Interviewer: The target is the cell division protein FtsK from Pseudonocardiaceae, possibly one domain of it, and the binder is an antibody Fv. Here are the sequences we start from.
Target: MDDVEGSTLLADIASIFGADEDKLWSETVVSRLAELRPSVYGPWAEQESKAMAAQLAATLKPYGVRTGQVWGTDSATGKGANRRGITRDDITGAITDGD
Starting design, heavy then light chain: VH: QVQLQQSDAELVKPGASVKISCKASGYTFDMGLLHWVKQKPEQGLEWIGYIISWINKGKYNEKFKGKATLTADKSSSTAYMQLNSLTSEDSAVYFCKMQFPGYWGQGTTLTVSS VL: DIVMTQSQKFMSTSLGNRVSVTCKASQNVGGLVAWFQQKPGQSPKTLIYSASYRHSGVPDRFTGSGSGTDFTLTINNVQSEDLAEYFCQQEFSTPYTFGGGTKLEIK

Computed backbone of the complex, before any changes:
Amino acid sequence: MDDVEGSTLLADIASIFGADEDKLWSETVVSRLAELRPSVYGPWAEQESKAMAAQLAATLKPYGVRTGQVWGTDSATGKGANRRGITRDDITGAITDGD
Amino acid sequence: QVQLQQSDAELVKPGASVKISCKASGYTFDMGLLHWVKQKPEQGLEWIGYIISWINKGKYNEKFKGKATLTADKSSSTAYMQLNSLTSEDSAVYFCKMQFPGYWGQGTTLTVSS
Amino acid sequence: DIVMTQSQKFMSTSLGNRVSVTCKASQNVGGLVAWFQQKPGQSPKTLIYSASYRHSGVPDRFTGSGSGTDFTLTINNVQSEDLAEYFCQQEFSTPYTFGGGTKLEIK
């Protein structure tokens, strides 16, 4: 499961943010990654939400991306929640601009 | 379905620059990552780089740094590749491609001739 | 750079046969391989992504398999419209390199 190279991982995560989304819960990120590349990220999405968040946090740590508390609204219940997540800016900031 | 429509074939002189466009249309899918690929006659395919369309940030194959500049305009769903200081080695067909779904543009033929 | 090797540049077969196109990566690329079809005079089309997942609209006679370094595109019940060149690409690490291609001819 650690076989995705960092430049691909960061690009994949950046690609699954919608145009108007500046932050996402880790479980949302993992679910979208699993659709994008099921052979790599599919197993991540088969875990419970806390394990998904832990997986994402551990995988991003070497690239200097920290997860944090993200306020959002659960679309299924309409209730607000504070869950682990990431910002688009942190991901795009970690992507090298090239030389 | 998403359709990628590229700009018309170009015939240019050595030393010039060219800007090739790739417009996404159709389905409500966001552009995400858009890749650029070079194909010379009787040669394989070369990956040039990708652009993340809504942030104008991308990654380049080292071979193409300084040669290619990738940009995007999210308001028009159009990506661009500028090729500078053209030589005959730049004559090729250039494709844009969505990462997912993996749709390809029709290609833009560039001919660099004196 | 990761080298993707398609050892057979040309393959010839008959209608209805089964053919396998192979691709070997110079290092472990996990399941991050795609396969493309390019018919004469056309742009490439994506057949397979993530090693084994068919792109939308691709007939189920096209199957992808493999992981790590050895990958195979299998075409069952070859049809006349399968006359094309087939390319693999690794998407594990930049630069995302392609195999050299395999041209399929149908007798």
């Amino acid at each position: 499961m650690d076989d995705v190279e960092g430049s691909t991982l960061l690009a994949d995560i950046a690609s699954i943010f919608g145009a108007d989304e500046d932050k996402l819960w880790s479980e949302t990120v993992v679910s979208r990654l699993a659709e994008l590349r099921p052979s790599v990220y599919g197993p991540w999405a088969e875990q419970e939400s806390k394990a998904m968040a832990a997986q994402l946090a551990a995988t991003l740590k070497p690239y200097g991306v920290r997860t944090g508390q993200v306020w959002g609204t659960d679309s299924a219940t309409g209730k607000g929640a504070n869950r682990r997540g990431i910002t688009r800016d942190d991901i795009t900031g970690a992507i090298t601009d090239g030389d | 379905q998403v359709q990628l429509q590229q700009s018309d074939a170009e015939l240019v002189k050595p030393g010039a620059s060219v800007k090739i466009s790739c417009k996404a249309s159709g389905y409500t899918f966001d552009m995400g990552l858009l890749h650029w690929v070079k194909q010379k006659p009787e040669q394989g395919l070369e990956w040039i780089g990708y652009i993340i369309s809504w942030i104008n940030k991308g990654k380049y194959n080292e071979k193409f740094k300084g040669k290619a500049t990738l940009t995007a305009d999210k308001s028009s769903s159009t990506a661009y590749m500028q090729l500078n200081s053209l030589t005959s080695e730049d004559s090729a067909v250039y494709f844009c491609k969505m990462q997912f779904p993996g749709y390809w543009g029709q290609g833009t033929t560039l001919t660099v001739s004196s | 750079d990761i080298v993707m090797t398609q050892s057979q540049k040309f393959m010839s077969t008959s209608l209805g046969n089964r053919v396998s196109v192979t691709c070997k990566a110079s290092q472990n690329v996990g399941g991050l391989v795609a396969w493309f079809q390019q018919k004469p005079g056309q742009s490439p089309k994506t057949l397979i992504y993530s090693a084994s997942y068919r792109h939308s609209g691709v007939p189920d006679r096209f199957t992808g398999s493999g992981s790590g370094t050895d990958f195979t595109l299998t075409i069952n019940n070859v049809q006349s419209e399968d006359l094309a060149e087939y390319f693999c690409q690794q998407e594990f690490s930049t630069p995302y390199t392609f195999g050299g291609g395999t041209k399929l001819e149908i007798k």
How does this design sit?

Designer: Both chains share the work. I number each chain straight through and mark binder residues H: or L:; residues without a prefix belong to the target. H:Leu33 packs on Ala11 and Ser15, H:Tyr50 on Ala11, and H:Phe100 on Leu36. H:Lys65 forms a salt bridge with Asp99. On the light side, L:Glu91 pairs with Arg37, L:Phe92 packs on Val4 and Glu5, and L:Ser50 hydrogen-bonds to Ser39. All of this, structures and outcomes alike, is computed by a prediction model; no assay has measured any binding.

Interviewer: First trial: H:p.Leu33Arg with L:p.Ser50Arg. Predict the outcome for complex formation.

Designer: H:Leu33, in the first heavy loop, packs on Ala11 and Ser15. L:Ser50, in the second light loop, hydrogen-bonds to Ser39. Complex formation is predicted to be strongly disfavoured, so the starting design remains the incumbent. Neither arginine gets a reliable placement. Perhaps two long, charged side chains don't suit spots filled by a greasy residue and a small one.

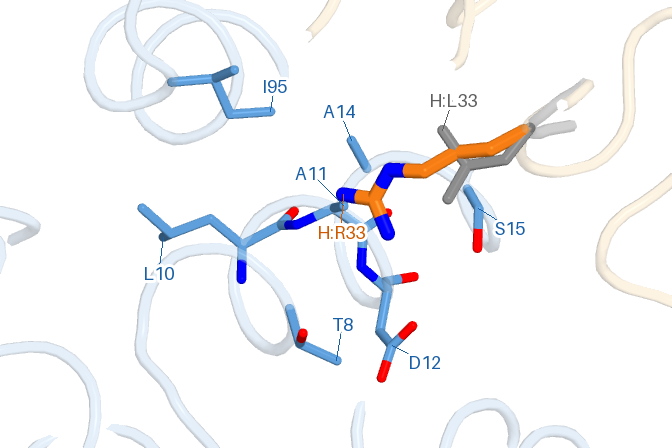
H:p.Leu33Arg laid onto the starting pose, with the old side chain gray, the new one orange and target residues, including Ala11 and Ser15, blue. Only one of the repeated predictions is pictured each time, with dashes for its possible hydrogen bonds; a bond that most other predictions lack is treated as absent in the text.

Interviewer: Next, H:p.Trp54Arg and L:p.Tyr96His. What's the likely effect?

Designer: H:Trp54, in the second heavy loop, only grazes Ala14 and Arg88, while L:Tyr96, in the third light loop, hydrogen-bonds to Thr8. Likely a large loss in binding, by the prediction, and the incumbent stays. The model can't place either new residue with confidence. One plausible cause is the arginine's positive charge arriving near Arg88, which is also positive.

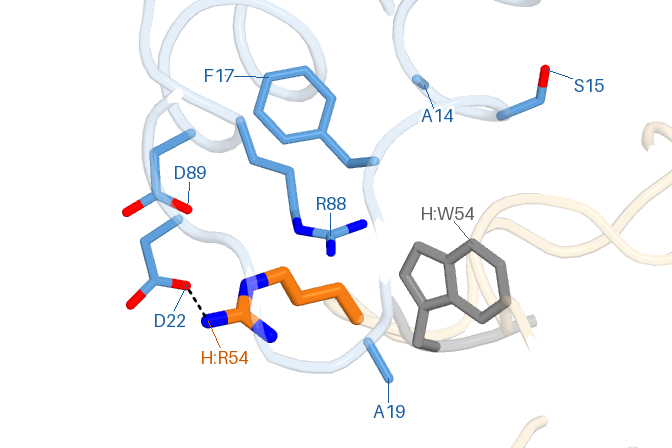
H:p.Trp54Arg near target residues Ala14, Ala19 and Arg88.

Interviewer: What do H:p.Tyr50Ser and H:p.Gln99Gly do to the strength of the complex?

Designer: H:Tyr50 packs on Ala11 from the second heavy loop, and H:Gln99, in the third, hydrogen-bonds to Asp12. Together the substitutions are predicted to weaken the complex greatly, and the incumbent holds. The new contacts can't be read with confidence. Both replacements are much smaller, so they probably offer the target less to hold.

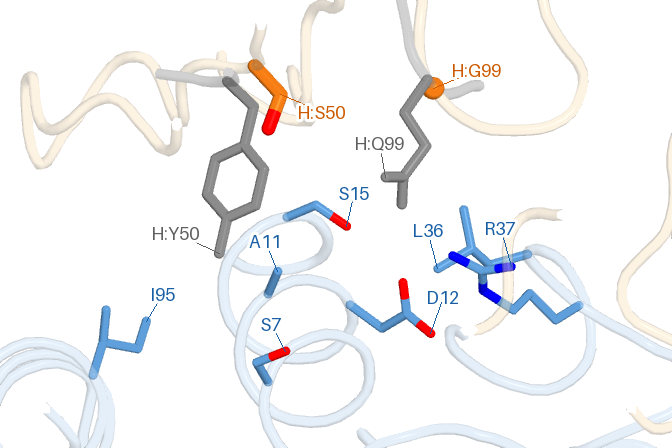
H:p.Tyr50Ser and H:p.Gln99Gly beside target residues Ala11, Asp12 and Ile95.

Interviewer: Now L:p.Leu32Trp plus L:p.Ser50His. Do they weaken or strengthen binding?

Designer: L:Leu32, in the first light loop, packs on Arg37 and Val40. L:Ser50 again starts with its hydrogen bonds to Ser39. The pair weakens binding by a wide margin in the prediction, and nothing is carried forward. Neither new side chain settles into a trustworthy position. Both are bulkier than what they replace, so crowding is a reasonable suspicion.

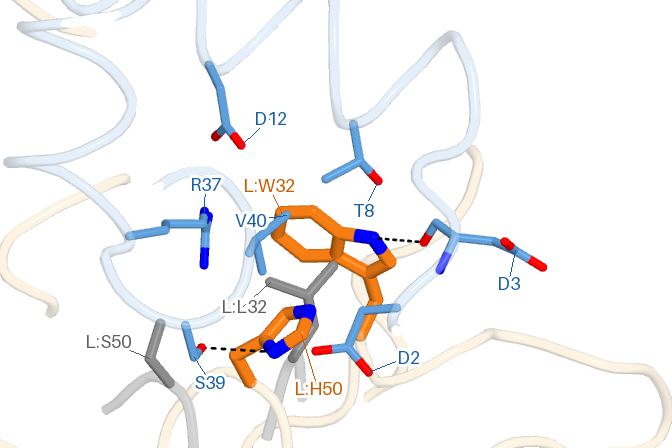
L:p.Leu32Trp and L:p.Ser50His near target residues Arg37, Ser39 and Val40.

Interviewer: Explain what H:p.Leu33Ile and L:p.Thr94Arg do to binding. The first looks conservative.

Designer: It does: one greasy side chain for another, at the position touching Ala11 and Ser15. L:Thr94, in the third light loop, makes only slight contact with Glu5 and Ser7. Even so, the pair is predicted to impair binding severely, and the incumbent is unchanged. With no reliable placement for either residue, the contacts don't explain the result or say which substitution matters more.

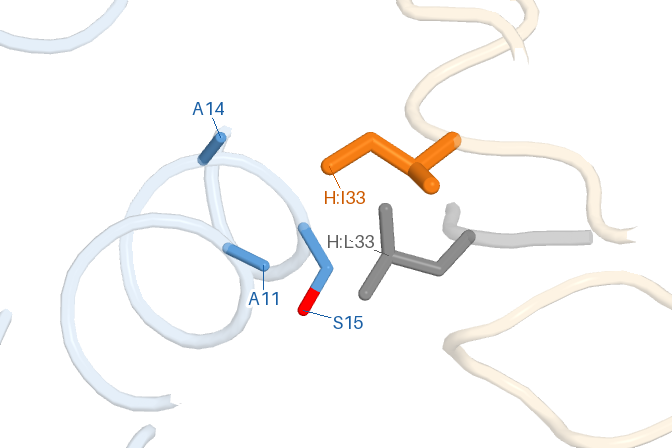
H:p.Leu33Ile beside target residues Ala11, Ala14 and Ser15.

Interviewer: If L:p.Tyr53Phe and L:p.Phe92Tyr went in, would the complex be more or less stable?

Designer: L:Tyr53 packs on Pro38 and Ser39. L:Phe92 packs on Val4 and Glu5, and its backbone hydrogen-bonds to Thr8. More stable, the model predicts, so both substitutions carry forward into a new incumbent. L:Phe53 keeps Pro38 but not Ser39, and L:Tyr92 keeps all of its predecessor's contacts. Both positions stay aromatic, which may be why the packing largely survives. The contacts don't show where the gain comes from.

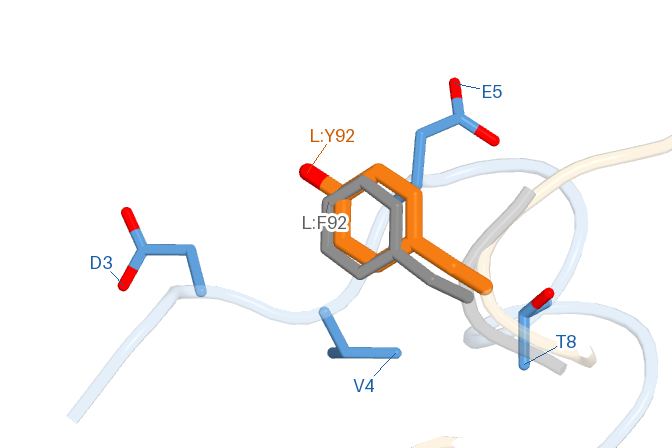
L:p.Phe92Tyr near target residues Val4, Glu5 and Thr8.

Interviewer: From there, H:p.Gly58Tyr and L:p.Ser50Arg. Predict complex formation.

Designer: H:Gly58, in the second heavy loop, sits lightly against Asp99. In this incumbent L:Ser50 has only light contact with Arg37, Pro38 and Ser39. Complex formation is predicted to be heavily disfavoured, so both substitutions are dropped. No dependable new contacts emerge. Each swaps a small residue for a large one, and there may not be room.

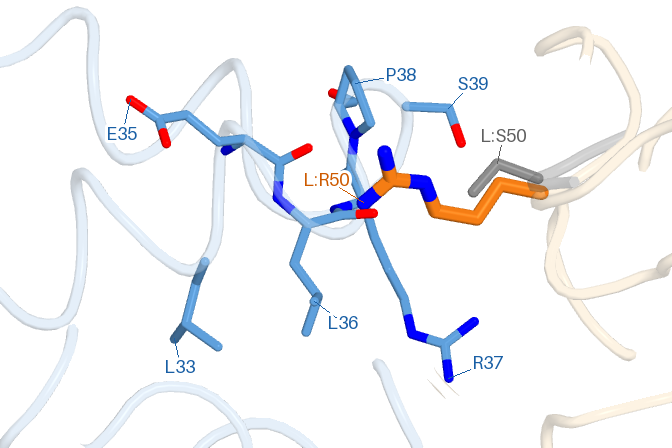
L:p.Ser50Arg laid onto the earlier pose, near target residues Arg37, Pro38 and Ser39.

Interviewer: What's the likely effect of H:p.Tyr50Val and H:p.Gly58Glu?

Designer: H:Tyr50 now packs on both Ala11 and Ile95, and H:Gly58 still just brushes Asp99. Likely a large loss in binding, as predicted, and the incumbent stands. The new side chains have no confident position. Valine lacks tyrosine's broad ring, so it probably covers less of that greasy patch.

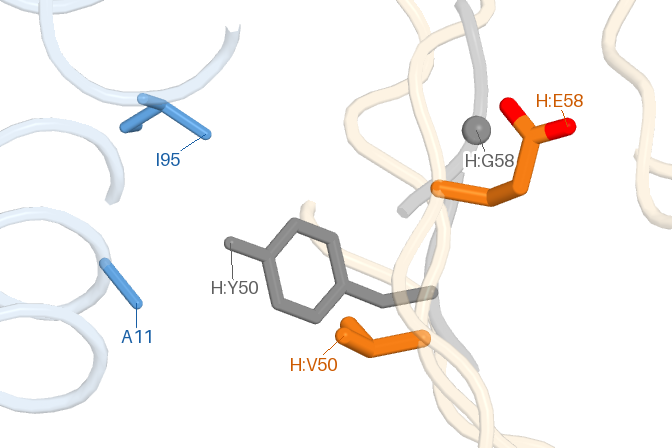
H:p.Tyr50Val and H:p.Gly58Glu, with target residues Ala11 and Ile95.

Interviewer: And L:p.Tyr49Leu with L:p.Thr94Leu: what happens to the strength of the complex?

Designer: L:Tyr49, a framework residue, lightly touches Leu36 and Pro38. L:Thr94 packs on Ser7 and hydrogen-bonds to it through its backbone. The pair is predicted to strengthen the complex, and both substitutions join the incumbent. L:Leu49 has no lasting target contact, while L:Leu94 keeps both links to Ser7. Elsewhere, a salt bridge from H:Asp30 to Arg88 disappears. These contacts don't account for the gain.

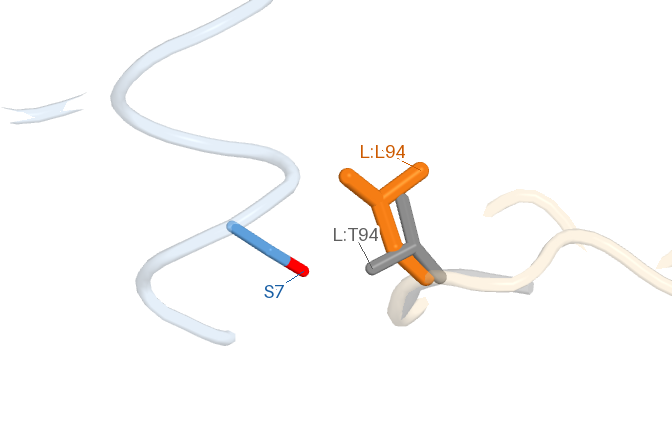
L:p.Thr94Leu beside target residue Ser7.

Interviewer: Do H:p.Asp30Gly and H:p.Tyr50Leu weaken or strengthen binding?

Designer: H:Asp30, in the first heavy loop, packs on Ala19 and hydrogen-bonds to Arg88 through its backbone. H:Tyr50 packs on Ala11 and Ile95. Binding weakens greatly in the prediction, and the incumbent is kept. H:Gly30 merely skims Ala19, and H:Leu50 has no stable contact at all. Losing the tyrosine ring is a likely contributor, though the two changes can't be separated.

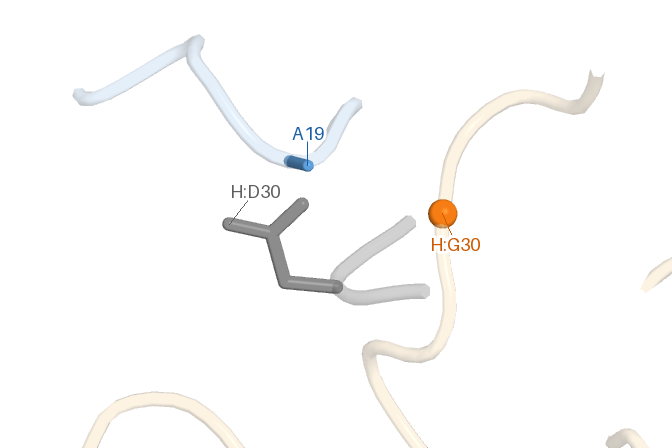
H:p.Asp30Gly near target residue Ala19, with the old binder laid onto the new pose.

Interviewer: Position 30 again: H:p.Asp30Ser, with L:p.Leu32Asn. Explain what they do to binding.

Designer: H:Asp30 has the contacts just described, and L:Leu32 packs on Arg37 and Val40. Together they are predicted to enhance binding, and both carry forward. H:Ser30 lies loosely against Phe17, Gly18 and Ala19. L:Asn32's side chain hydrogen-bonds to the backbone of Asp3, something leucine's greasy side chain cannot do. H:Trp54 gains a hydrogen bond to Thr92 and H:Lys57 a salt bridge with Asp99, while H:Tyr50 and H:Ile52 lose their packing on Ile95. The credit belongs to the pair.

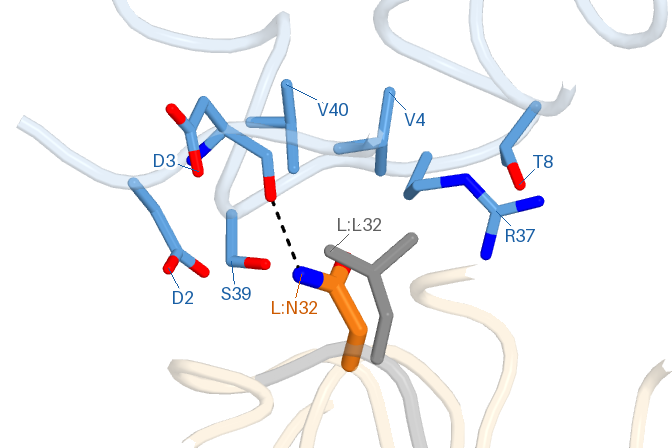
L:p.Leu32Asn near target residues Asp3, Arg37 and Val40.

Interviewer: With H:p.Leu33Gln and L:p.Tyr96Gln, is the complex more or less stable?

Designer: H:Leu33 now packs on Ala11, Ala14 and Ser15; L:Tyr96 has slight contact with Thr8, Asp12 and Arg37. Much less stable, by prediction, and the incumbent stays. H:Gln33's side chain hydrogen-bonds to the backbone of Ala11, but its packing is gone, and L:Gln96 holds nothing steadily. One new polar link probably doesn't repay the lost greasy contact.

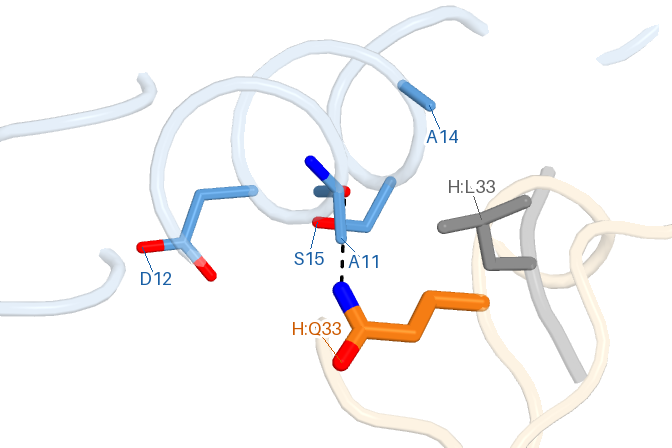
H:p.Leu33Gln beside target residues Ala11, Ala14 and Ser15.

Interviewer: Predict the outcome of L:p.Ser93Leu and L:p.Leu94Arg.

Designer: L:Ser93 hydrogen-bonds to Glu5 and packs on it; its neighbour L:Leu94 packs on Ser7. Complex formation is predicted to be strongly disfavoured, and neither is adopted. L:Leu93 finds no lasting contact and L:Arg94 only skims Ser7. Leucine's side chain can't hydrogen-bond to Glu5 as serine's can, which may be part of the cost.

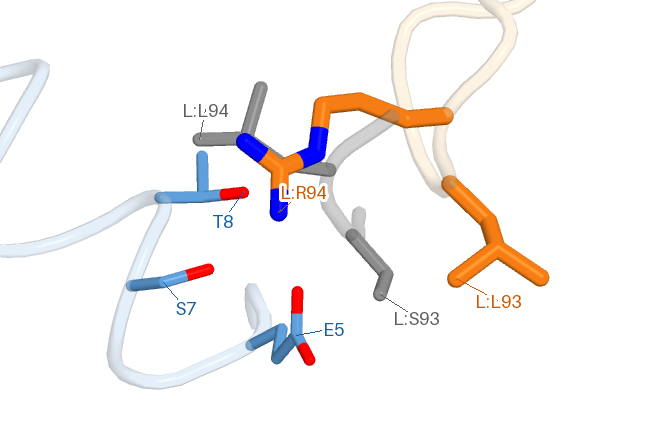
L:p.Ser93Leu and L:p.Leu94Arg near target residues Glu5 and Ser7.

Interviewer: H:p.Trp54Phe and L:p.Gly30Asn: what's the likely effect?

Designer: H:Trp54 packs on Arg88 and hydrogen-bonds to Thr92, while L:Gly30, in the first light loop, lightly meets Asp2. Likely a loss in binding, predicted to be clear but not among the largest, so the incumbent remains. H:Phe54 packs on Ala19 and Arg88, and L:Asn30 packs on Asp2. Phenylalanine's side chain can't replace the hydrogen bond to Thr92, a plausible reason for the drop.

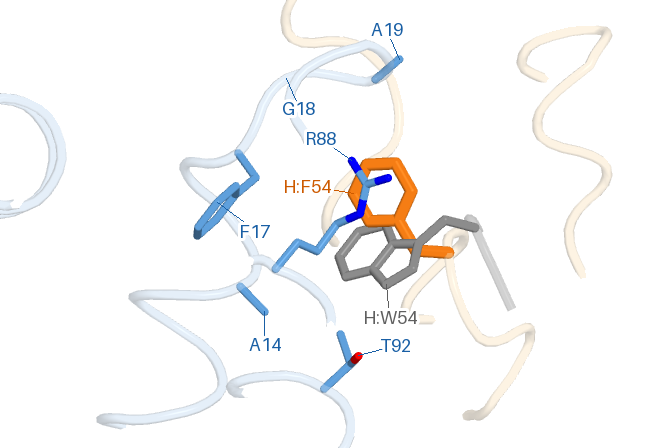
H:p.Trp54Phe near target residues Ala19, Arg88 and Thr92.

Interviewer: What do H:p.Lys59Ile and L:p.Asn32Arg do to the strength of the complex?

Designer: H:Lys59, in the second heavy loop, packs on Ile95 and forms a salt bridge with Asp99. L:Asn32 holds the backbone of Asp3. The prediction is a much weaker complex, and the incumbent stays. Neither new residue is placed reliably. Isoleucine has no charge to offer Asp99, which probably hurts.

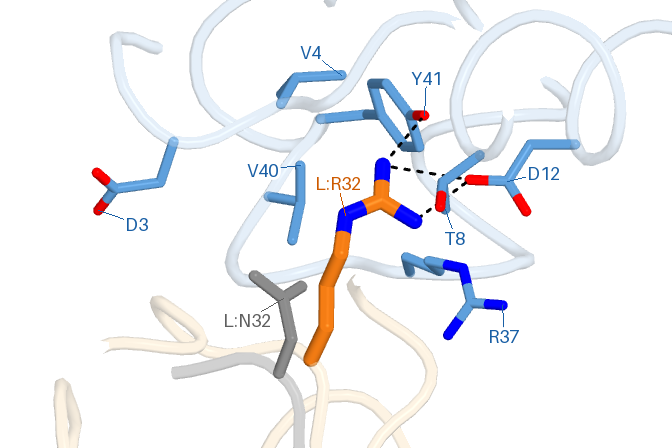
L:p.Asn32Arg near target residues Asp3, Arg37 and Val40.

Interviewer: And H:p.Met31Tyr with H:p.Leu33His: weaker or stronger?

Designer: H:Met31, in the first heavy loop, just reaches Ala19, and H:Leu33 packs on Ala11, Ala14 and Ser15. Much weaker, according to the prediction, so the incumbent is retained. The new contacts can't be trusted. Histidine is more polar than leucine, perhaps a poor match for that packed spot.

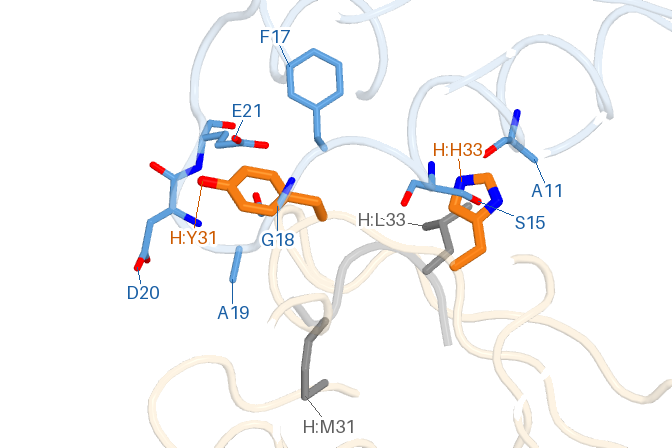
H:p.Met31Tyr and H:p.Leu33His laid onto the earlier pose, near target residues Ala11, Ser15 and Ala19.

Interviewer: The run ends there. Which design comes out best?

Designer: The incumbent formed by H:p.Asp30Ser and L:p.Leu32Asn, which also carries L:p.Tyr53Phe, L:p.Phe92Tyr, L:p.Tyr49Leu and L:p.Thr94Leu. It is predicted to be far better than the start.
Best design, heavy then light chain: VH: QVQLQQSDAELVKPGASVKISCKASGYTFSMGLLHWVKQKPEQGLEWIGYIISWINKGKYNEKFKGKATLTADKSSSTAYMQLNSLTSEDSAVYFCKMQFPGYWGQGTTLTVSS VL: DIVMTQSQKFMSTSLGNRVSVTCKASQNVGGNVAWFQQKPGQSPKTLILSASFRHSGVPDRFTGSGSGTDFTLTINNVQSEDLAEYFCQQEYSLPYTFGGGTKLEIK

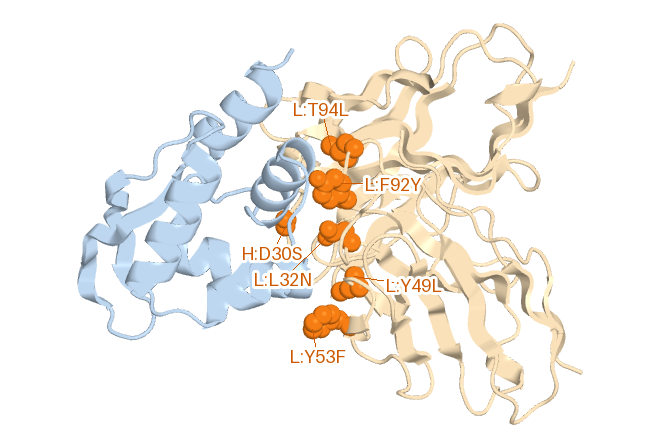
The whole final complex, with the target pale blue, the binder pale orange and the side chains that differ from the start shown as orange spheres.

Interviewer: So what does this target want from a binder?

Designer: Every trial paired two substitutions, so these are leanings in the predictions, not isolated effects. They favor keeping leucine at H:33 against Ala11, Ala14 and Ser15: arginine, isoleucine, glutamine and histidine all came with large losses. They favor an aromatic tyrosine at H:50, where serine, valine and leucine fared badly, and tryptophan at H:54, which reaches Arg88 and Thr92. Lysines at H:57 and H:59 suit the negative Asp99.

On the light chain, keep L:50 small, beside Pro38 and Ser39, and L:93 a serine, for Glu5. Aromatic residues serve at L:53 and L:92, and L:Glu91 answers Arg37's positive charge. Asparagine at L:32 can hold the backbone of Asp3; tryptophan and arginine there sat in losing pairs. At L:94, leucine was in a winning pair and arginine in two losing ones. Avoid bulk at H:58 and L:50, and be wary of trading away the tyrosine at L:96.